Scientist: How does a nanobody grip a stretch of helices and loops where greasy side chains mingle with polar groups, which are costly to bury without a partner? The target is a serum response factor homolog from the Meloidogyne incognita group, possibly just one domain of it.

Target: GAGSSNCILLPNGKKTKGRVKIKMEYIGNKLRRYTTFSKRKTGIMKKANELSTLTGTQVLLLVASETGHVYAFATSKLKPMILSEPGKQLIQNCLNATEVFPLFPF

Starting nanobody: QVQLQESGGGLVQAGGSLRLSCAASAATSSILVVGWYRQAPGKERAAAAAALGNVLIYAADSVKGRFTISRDNAKNTVYLQMNSLKPEDTAVYYCAAFFLTEDGRFYWGQGTQVTVSS

A model of the two together, with the target as the first chain:
């Protein structure tokens, strides 16, 4: 069948349906950062649910936005970590503390 | 169902060190989170330090850099190491731990008194 023999040029710097690699660095633009946060948070939450459902594993996932709002996914044995008063208090204490430790102590 | 019992409190001079123990009636290898809380005279009980697994994840600004948490699973015991103690560290200290069990709850110890003299 007849078809275009030339590629379609897409604007540089835009995400497309093609193979565009995302730079792994802090996103300076606030709107783009919030949009990326929302999409990535939704994706990781879905994966956590799939992992726990498919394999019967216990999962606790906490995501704190830059404004301090906390989103959580927790399976049954781990729900009390976020629903009990000591657990909620600990999460709040951690989020309110000045930085004391590296988040990834390897 | 789980029993926690603190020990090791006492009187210590400012600048000194003290190690508190929290003995558990259940396997400490199953502790997800352990916290050390303290209640100073006339104040409400507040978290001083907490660890997720073996990693310190919280310390109050007043104890930052001076308190660390460890455990010995062979003895089913959790420790709070307190260094460079100050009179304002005077309080009753409680351990609280979340065990990965069907009930899924925090358990509390009975408390041990620490008094830091100037």
């Amino acid at each position: 069948g007849a078809g275009s023999s030339n590629c379609i040029l897409l604007p540089n710097g835009k995400k497309t349906k093609g193979r565009v690699k995302i730079k792994m660095e802090y996103i300076g633009n606030k709107l783009r950062r919030y949009t990326t946060f929302s999409k990535r948070k939704t994706g990781i939450m879905k994966k956590a649910n799939e992992l726990s459902t498919l394999t019967g594993t216990q999962v606790l996932l906490l995501v704190a936005s830059e404004t301090g709002h906390v989103y959580a996914f927790a399976t049954s044995k781990l729900k009390p970590m976020i629903l009990s008063e000591p657990g909620k208090q600990l999460i709040q204490n951690c989020l309110n503390a000045t930085e004391v430790f590296p988040l990834f102590p390897f | 169902q789980v029993q926690l019992q603190e020990s090791g409190g006492g009187l210590v001079q400012a600048g000194g060190s003290l190690r508190l123990s929290c003995a558990a009636s259940a396997a400490t290898s199953s502790i997800l989170v352990v916290g050390w809380y303290r209640q100073a005279p006339g104040k409400e009980r507040a978290a001083a330090a907490a660890a997720l697994g073996n990693v310190l994840i919280y310390a109050a600004d007043s104890v930052k850099g001076r308190f660390t948490i460890s455990r010995d699973n062979a003895k089913n015991t959790v420790y709070l190491q307190m260094n460079s103690l100050k009179p304002e560290d005077t309080a009753v200290y409680y351990c609280a731990a979340f065990f990965l069990t069907e009930d899924g709850r925090f358990y509390w110890g009975q408390g041990t008194q620490v008094t830091v003299s100037s």

Colleague: All the structures and outcomes here are computed, with no experimental confirmation. Numbering runs sequentially along each chain, without an antibody scheme. Each design is compared with the reference, the best so far, which begins as the starting nanobody.

Scientist: What does F98G do in the binder's CDR3?

Colleague: The modelled interface deteriorates. The phenylalanine lies against the target's P80 and M81, and with glycine the binder has no reliable placement. Losing that nonpolar cover is a plausible cause.

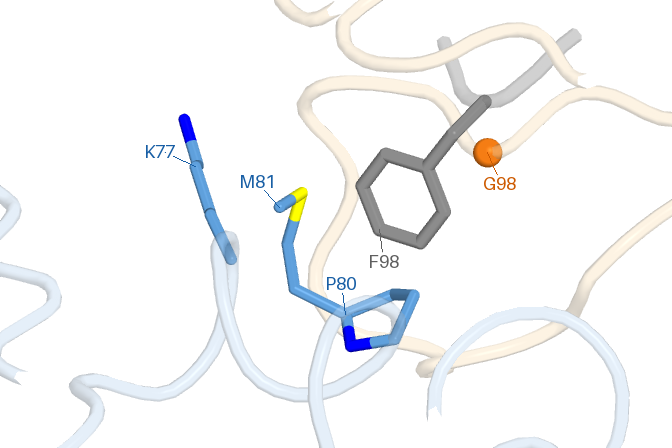
F98G near target K77, P80 and M81, with the old side chain gray, the new one orange and target residues blue. Only one of the repeated predictions is pictured each time, with dashes for its possible hydrogen bonds; some don't hold up in repeat predictions, and the text doesn't count them.

Scientist: And Y58A, in CDR2?

Colleague: That is expected to hurt. The tyrosine spans the target's N93, C94 and A97, which a methyl group is probably too short to do. The variant's position on the target is uncertain.

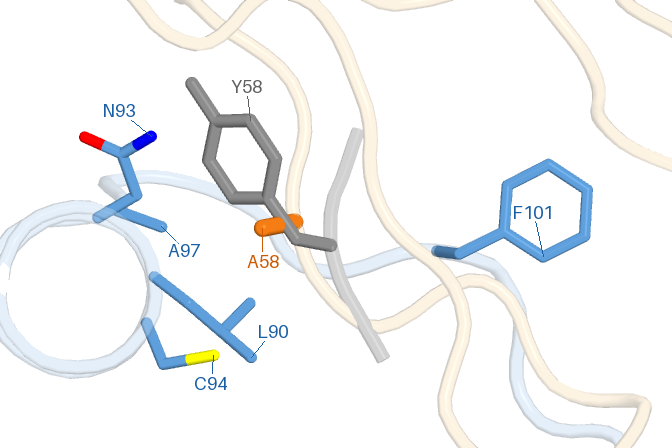
Y58A with target L90, N93, C94, A97 and F101.

Scientist: What about L56S, in the same loop?

Colleague: The predicted outcome is about level. Leucine rests on the target's F101, but the serine variant has no trustworthy pose, so I cannot say what replaces that contact. The reference stays.

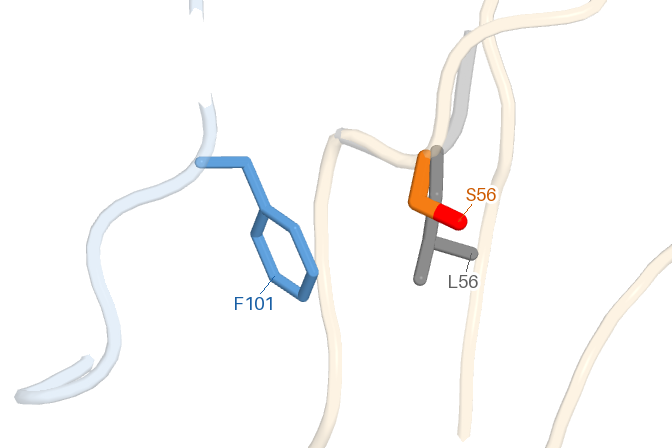
L56S beside target F101.

Scientist: How does F98W fare in CDR3?

Colleague: It is expected to hurt, and no dependable binding arrangement emerges. Tryptophan is aromatic too, but its double ring may be too bulky for the space beside the target's P80 and M81.

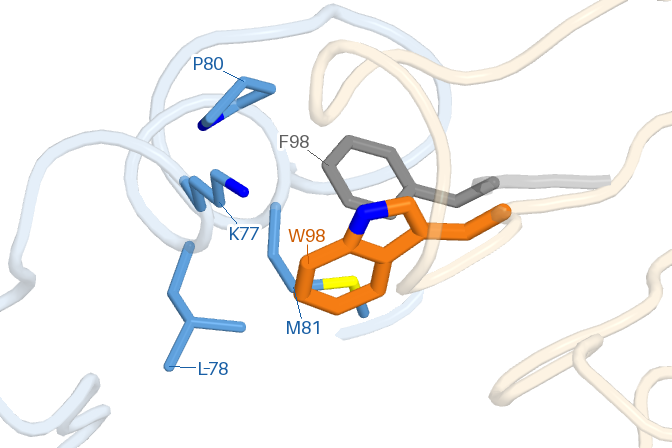
F98W with target K77, L78, P80 and M81.

Scientist: What happens with L56T in CDR2?

Colleague: The modelled interface holds steady. Threonine touches the target's F101 as leucine does, and the binder's V55 gains contact with target P105. A smaller, partly polar side chain seems adequate, but is not adopted.

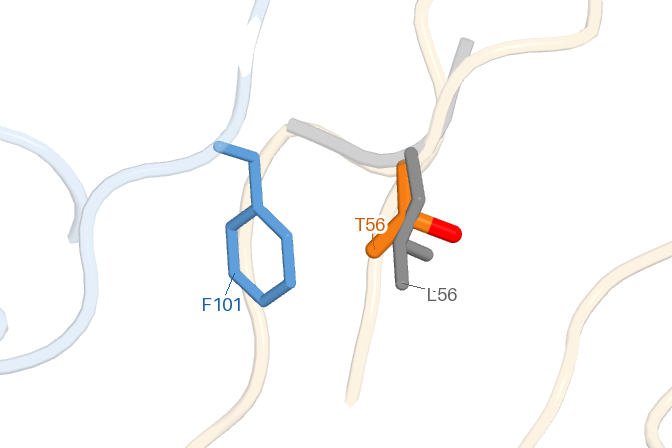
L56T beside target F101.

Scientist: And the binder's F106W, in CDR3?

Colleague: The modelled interface improves. Tryptophan keeps phenylalanine's contacts with the target's M81, P86 and G87, and adds a hydrogen bond to the M81 backbone. Its ring NH is a donor that phenylalanine lacks, which may explain the gain. The binder's Y37 also bonds to the backbone of target P86. This becomes the reference.

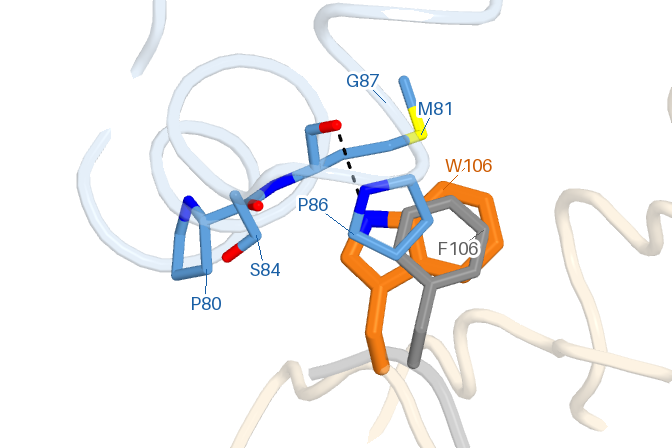
F106W with target P80, M81, S84, P86 and G87.

Scientist: What does A50Y in CDR2 do on that background?

Colleague: It is expected to help, and is carried forward. Alanine contacts the target's L90, whereas tyrosine lies along both L90 and N93, hydrogen bonding to N93 and the L90 backbone. A ring with a hydroxyl seems suited to this mixed patch. Elsewhere, binder V33 reaches target L90 and binder W106 bonds to target S84, while the binder's Y37 loses its bond and its Y58 leaves L90.

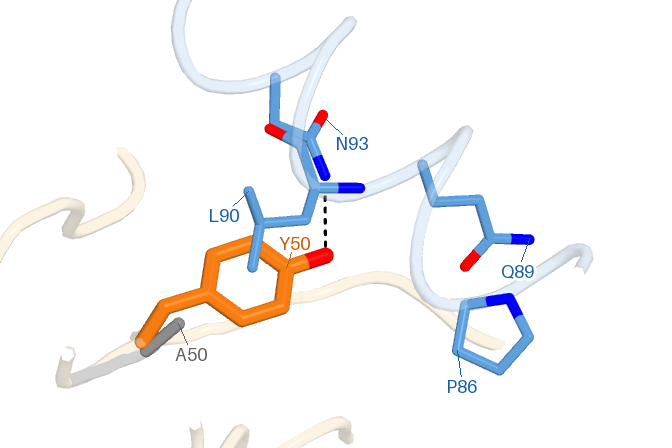
A50Y with target P86, Q89, L90 and N93.

Scientist: How about I57Y, also in CDR2?

Colleague: The modelled interface deteriorates sharply. Isoleucine only grazes the target's C94, F101 and L103, while tyrosine settles against F101. The contacts do not explain the loss, and a closer touch is evidently no guarantee of progress.

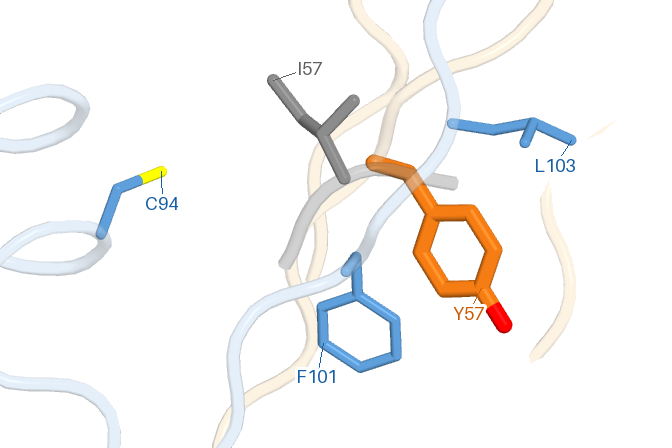
I57Y with target C94, F101 and L103.

Scientist: And I57T?

Colleague: That is expected to hurt a great deal as well. Threonine skims the same target residues, but the binder loses Y58's contact with target A97, D61's hydrogen bond to target T98 and K64's salt bridge with target E99. Since larger and smaller replacements both suffer, isoleucine may help hold this part of the binder in shape.

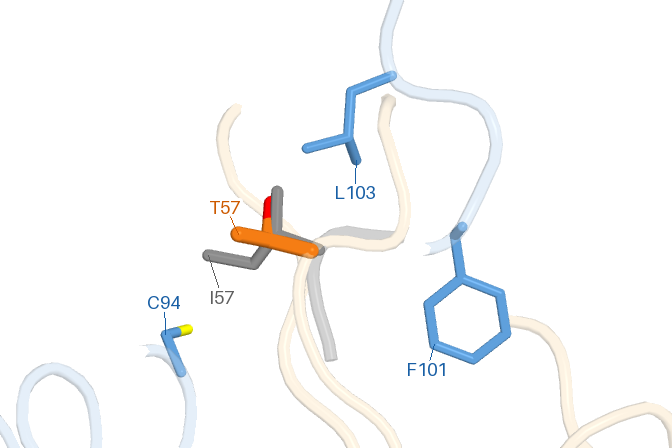
I57T with target C94, F101 and L103.

Scientist: What comes of E102D in the binder's CDR3?

Colleague: There is little predicted change. Glutamate just brushes the target's K77, and the shorter aspartate forms a salt bridge with it, while binder L56 loses target F101. The two may offset each other, or an exposed charge pair may be worth little. The reference keeps glutamate.

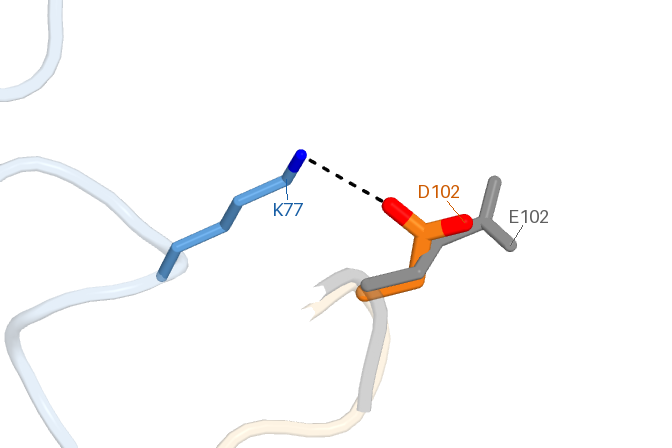
E102D beside target K77.

Scientist: What about W106I in that loop?

Colleague: The modelled interface deteriorates badly, with no credible pose. Tryptophan covers the target's M81, P86 and G87 and bonds to S84 and the M81 backbone. Isoleucine has neither a flat ring nor a side-chain donor, so greasiness alone seems insufficient.

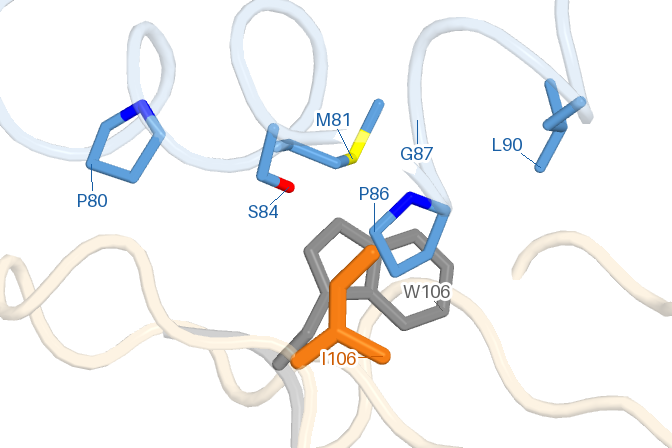
W106I laid onto the earlier design's pose, with target P80, M81, S84, P86, G87 and L90.

Scientist: And F98Y, also in CDR3?

Colleague: It is expected neither to help nor to hurt, so phenylalanine stays. Tyrosine preserves the contacts with target P80 and M81 and adds hydrogen bonds to the backbone of target K77 and M81. Binder E102 also closes on K77. Those bonds may merely replace bonds to water. Taken with glycine and tryptophan, this suggests a preference for a single aromatic ring.

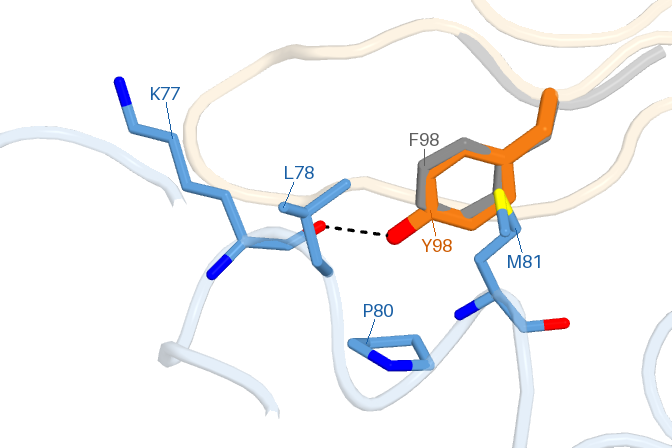
F98Y with target K77, L78, P80 and M81.

Scientist: What does L56A do in CDR2?

Colleague: The modelled interface is much the same. Even alanine meets the target's F101, and binder I57 gains contact with target L90. Leucine's bulk appears dispensable, though the reference retains it.

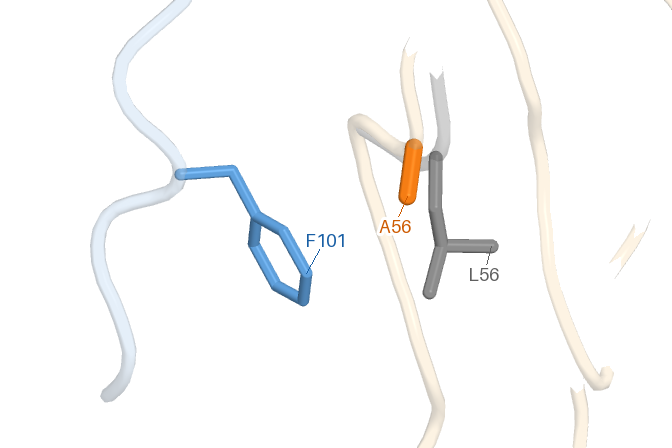
L56A beside target F101.

Scientist: How does G104P fare in CDR3?

Colleague: The modelled interface improves, making this the new reference. Glycine has only glancing contact with the target's P80, whereas proline sits against target K77. Its ring offers nonpolar surface to the lysine and restricts the backbone, which may steady the loop. Either effect could contribute.

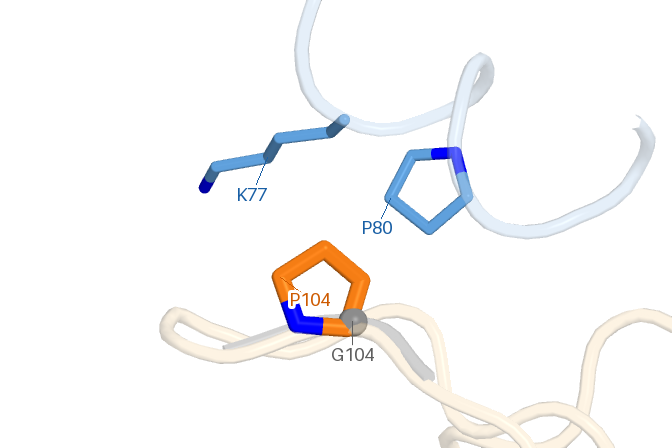
G104P with target K77 and P80.

Scientist: And L56A in CDR2, with that proline in place?

Colleague: The prediction hardly moves. Where leucine meets the target's F101, alanine now meets target P102, and binder K64 loses its salt bridge with target E99. The position again looks tolerant, and leucine remains.

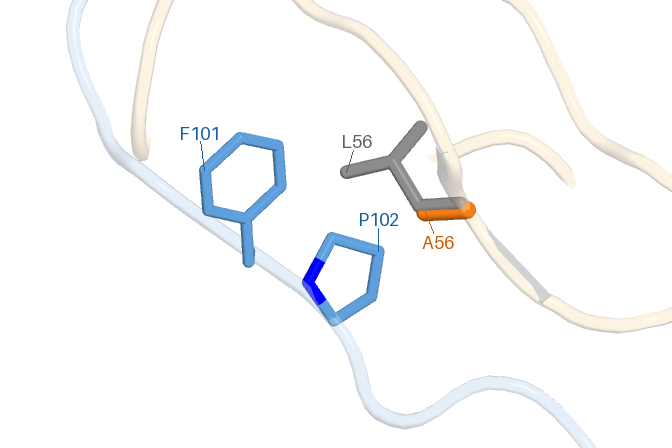
L56A with target F101 and P102.

Scientist: What about V55A, next door?

Colleague: It makes no appreciable predicted difference. Neither valine nor alanine keeps a lasting contact with the target, so trimming probably removes little of use. The reference stands.

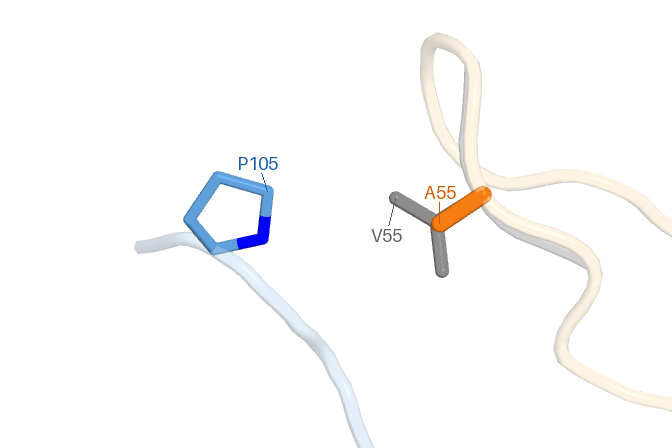
V55A near target P105.

Scientist: Which design is best overall?

Colleague: The one carrying A50Y/G104P/F106W. Its modelled interface improves greatly over the start, although confidence in that interface is only moderate.

Final nanobody: QVQLQESGGGLVQAGGSLRLSCAASAATSSILVVGWYRQAPGKERAAAAYALGNVLIYAADSVKGRFTISRDNAKNTVYLQMNSLKPEDTAVYYCAAFFLTEDPRWYWGQGTQVTVSS

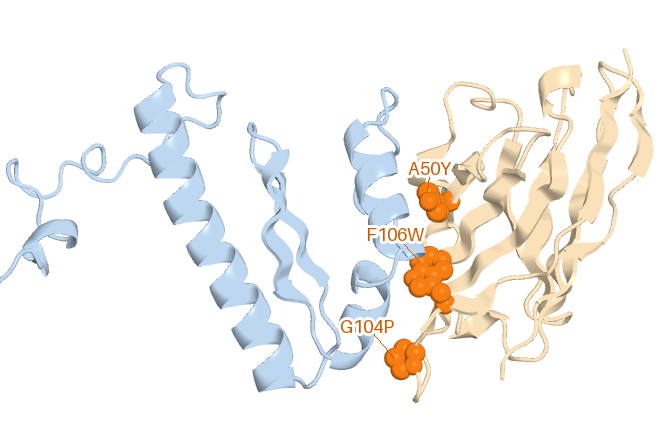
The final complex, target pale blue and binder pale orange, with side chains that differ from the start as orange spheres.

Scientist: So what does this target want from a binder?

Colleague: The predictions favor aromatic side chains matched to its helical surface. On the binder, that means tryptophan at 106 to cover target M81, P86 and G87 and supply hydrogen bonding, and phenylalanine or tyrosine at 98 against target P80 and M81. They also favor tyrosines at 50 and 58 along the target's L90 to A97 stretch, proline at 104 beside target K77, and isoleucine at 57 despite its faint contact.

Binder positions 55 and 56 accept the smaller residues tried, and extra polar bonds from 98 or 102 bring no predicted gain. The substitutions to avoid are glycine or tryptophan at 98, alanine at 58, isoleucine at 106, and tyrosine or threonine at 57.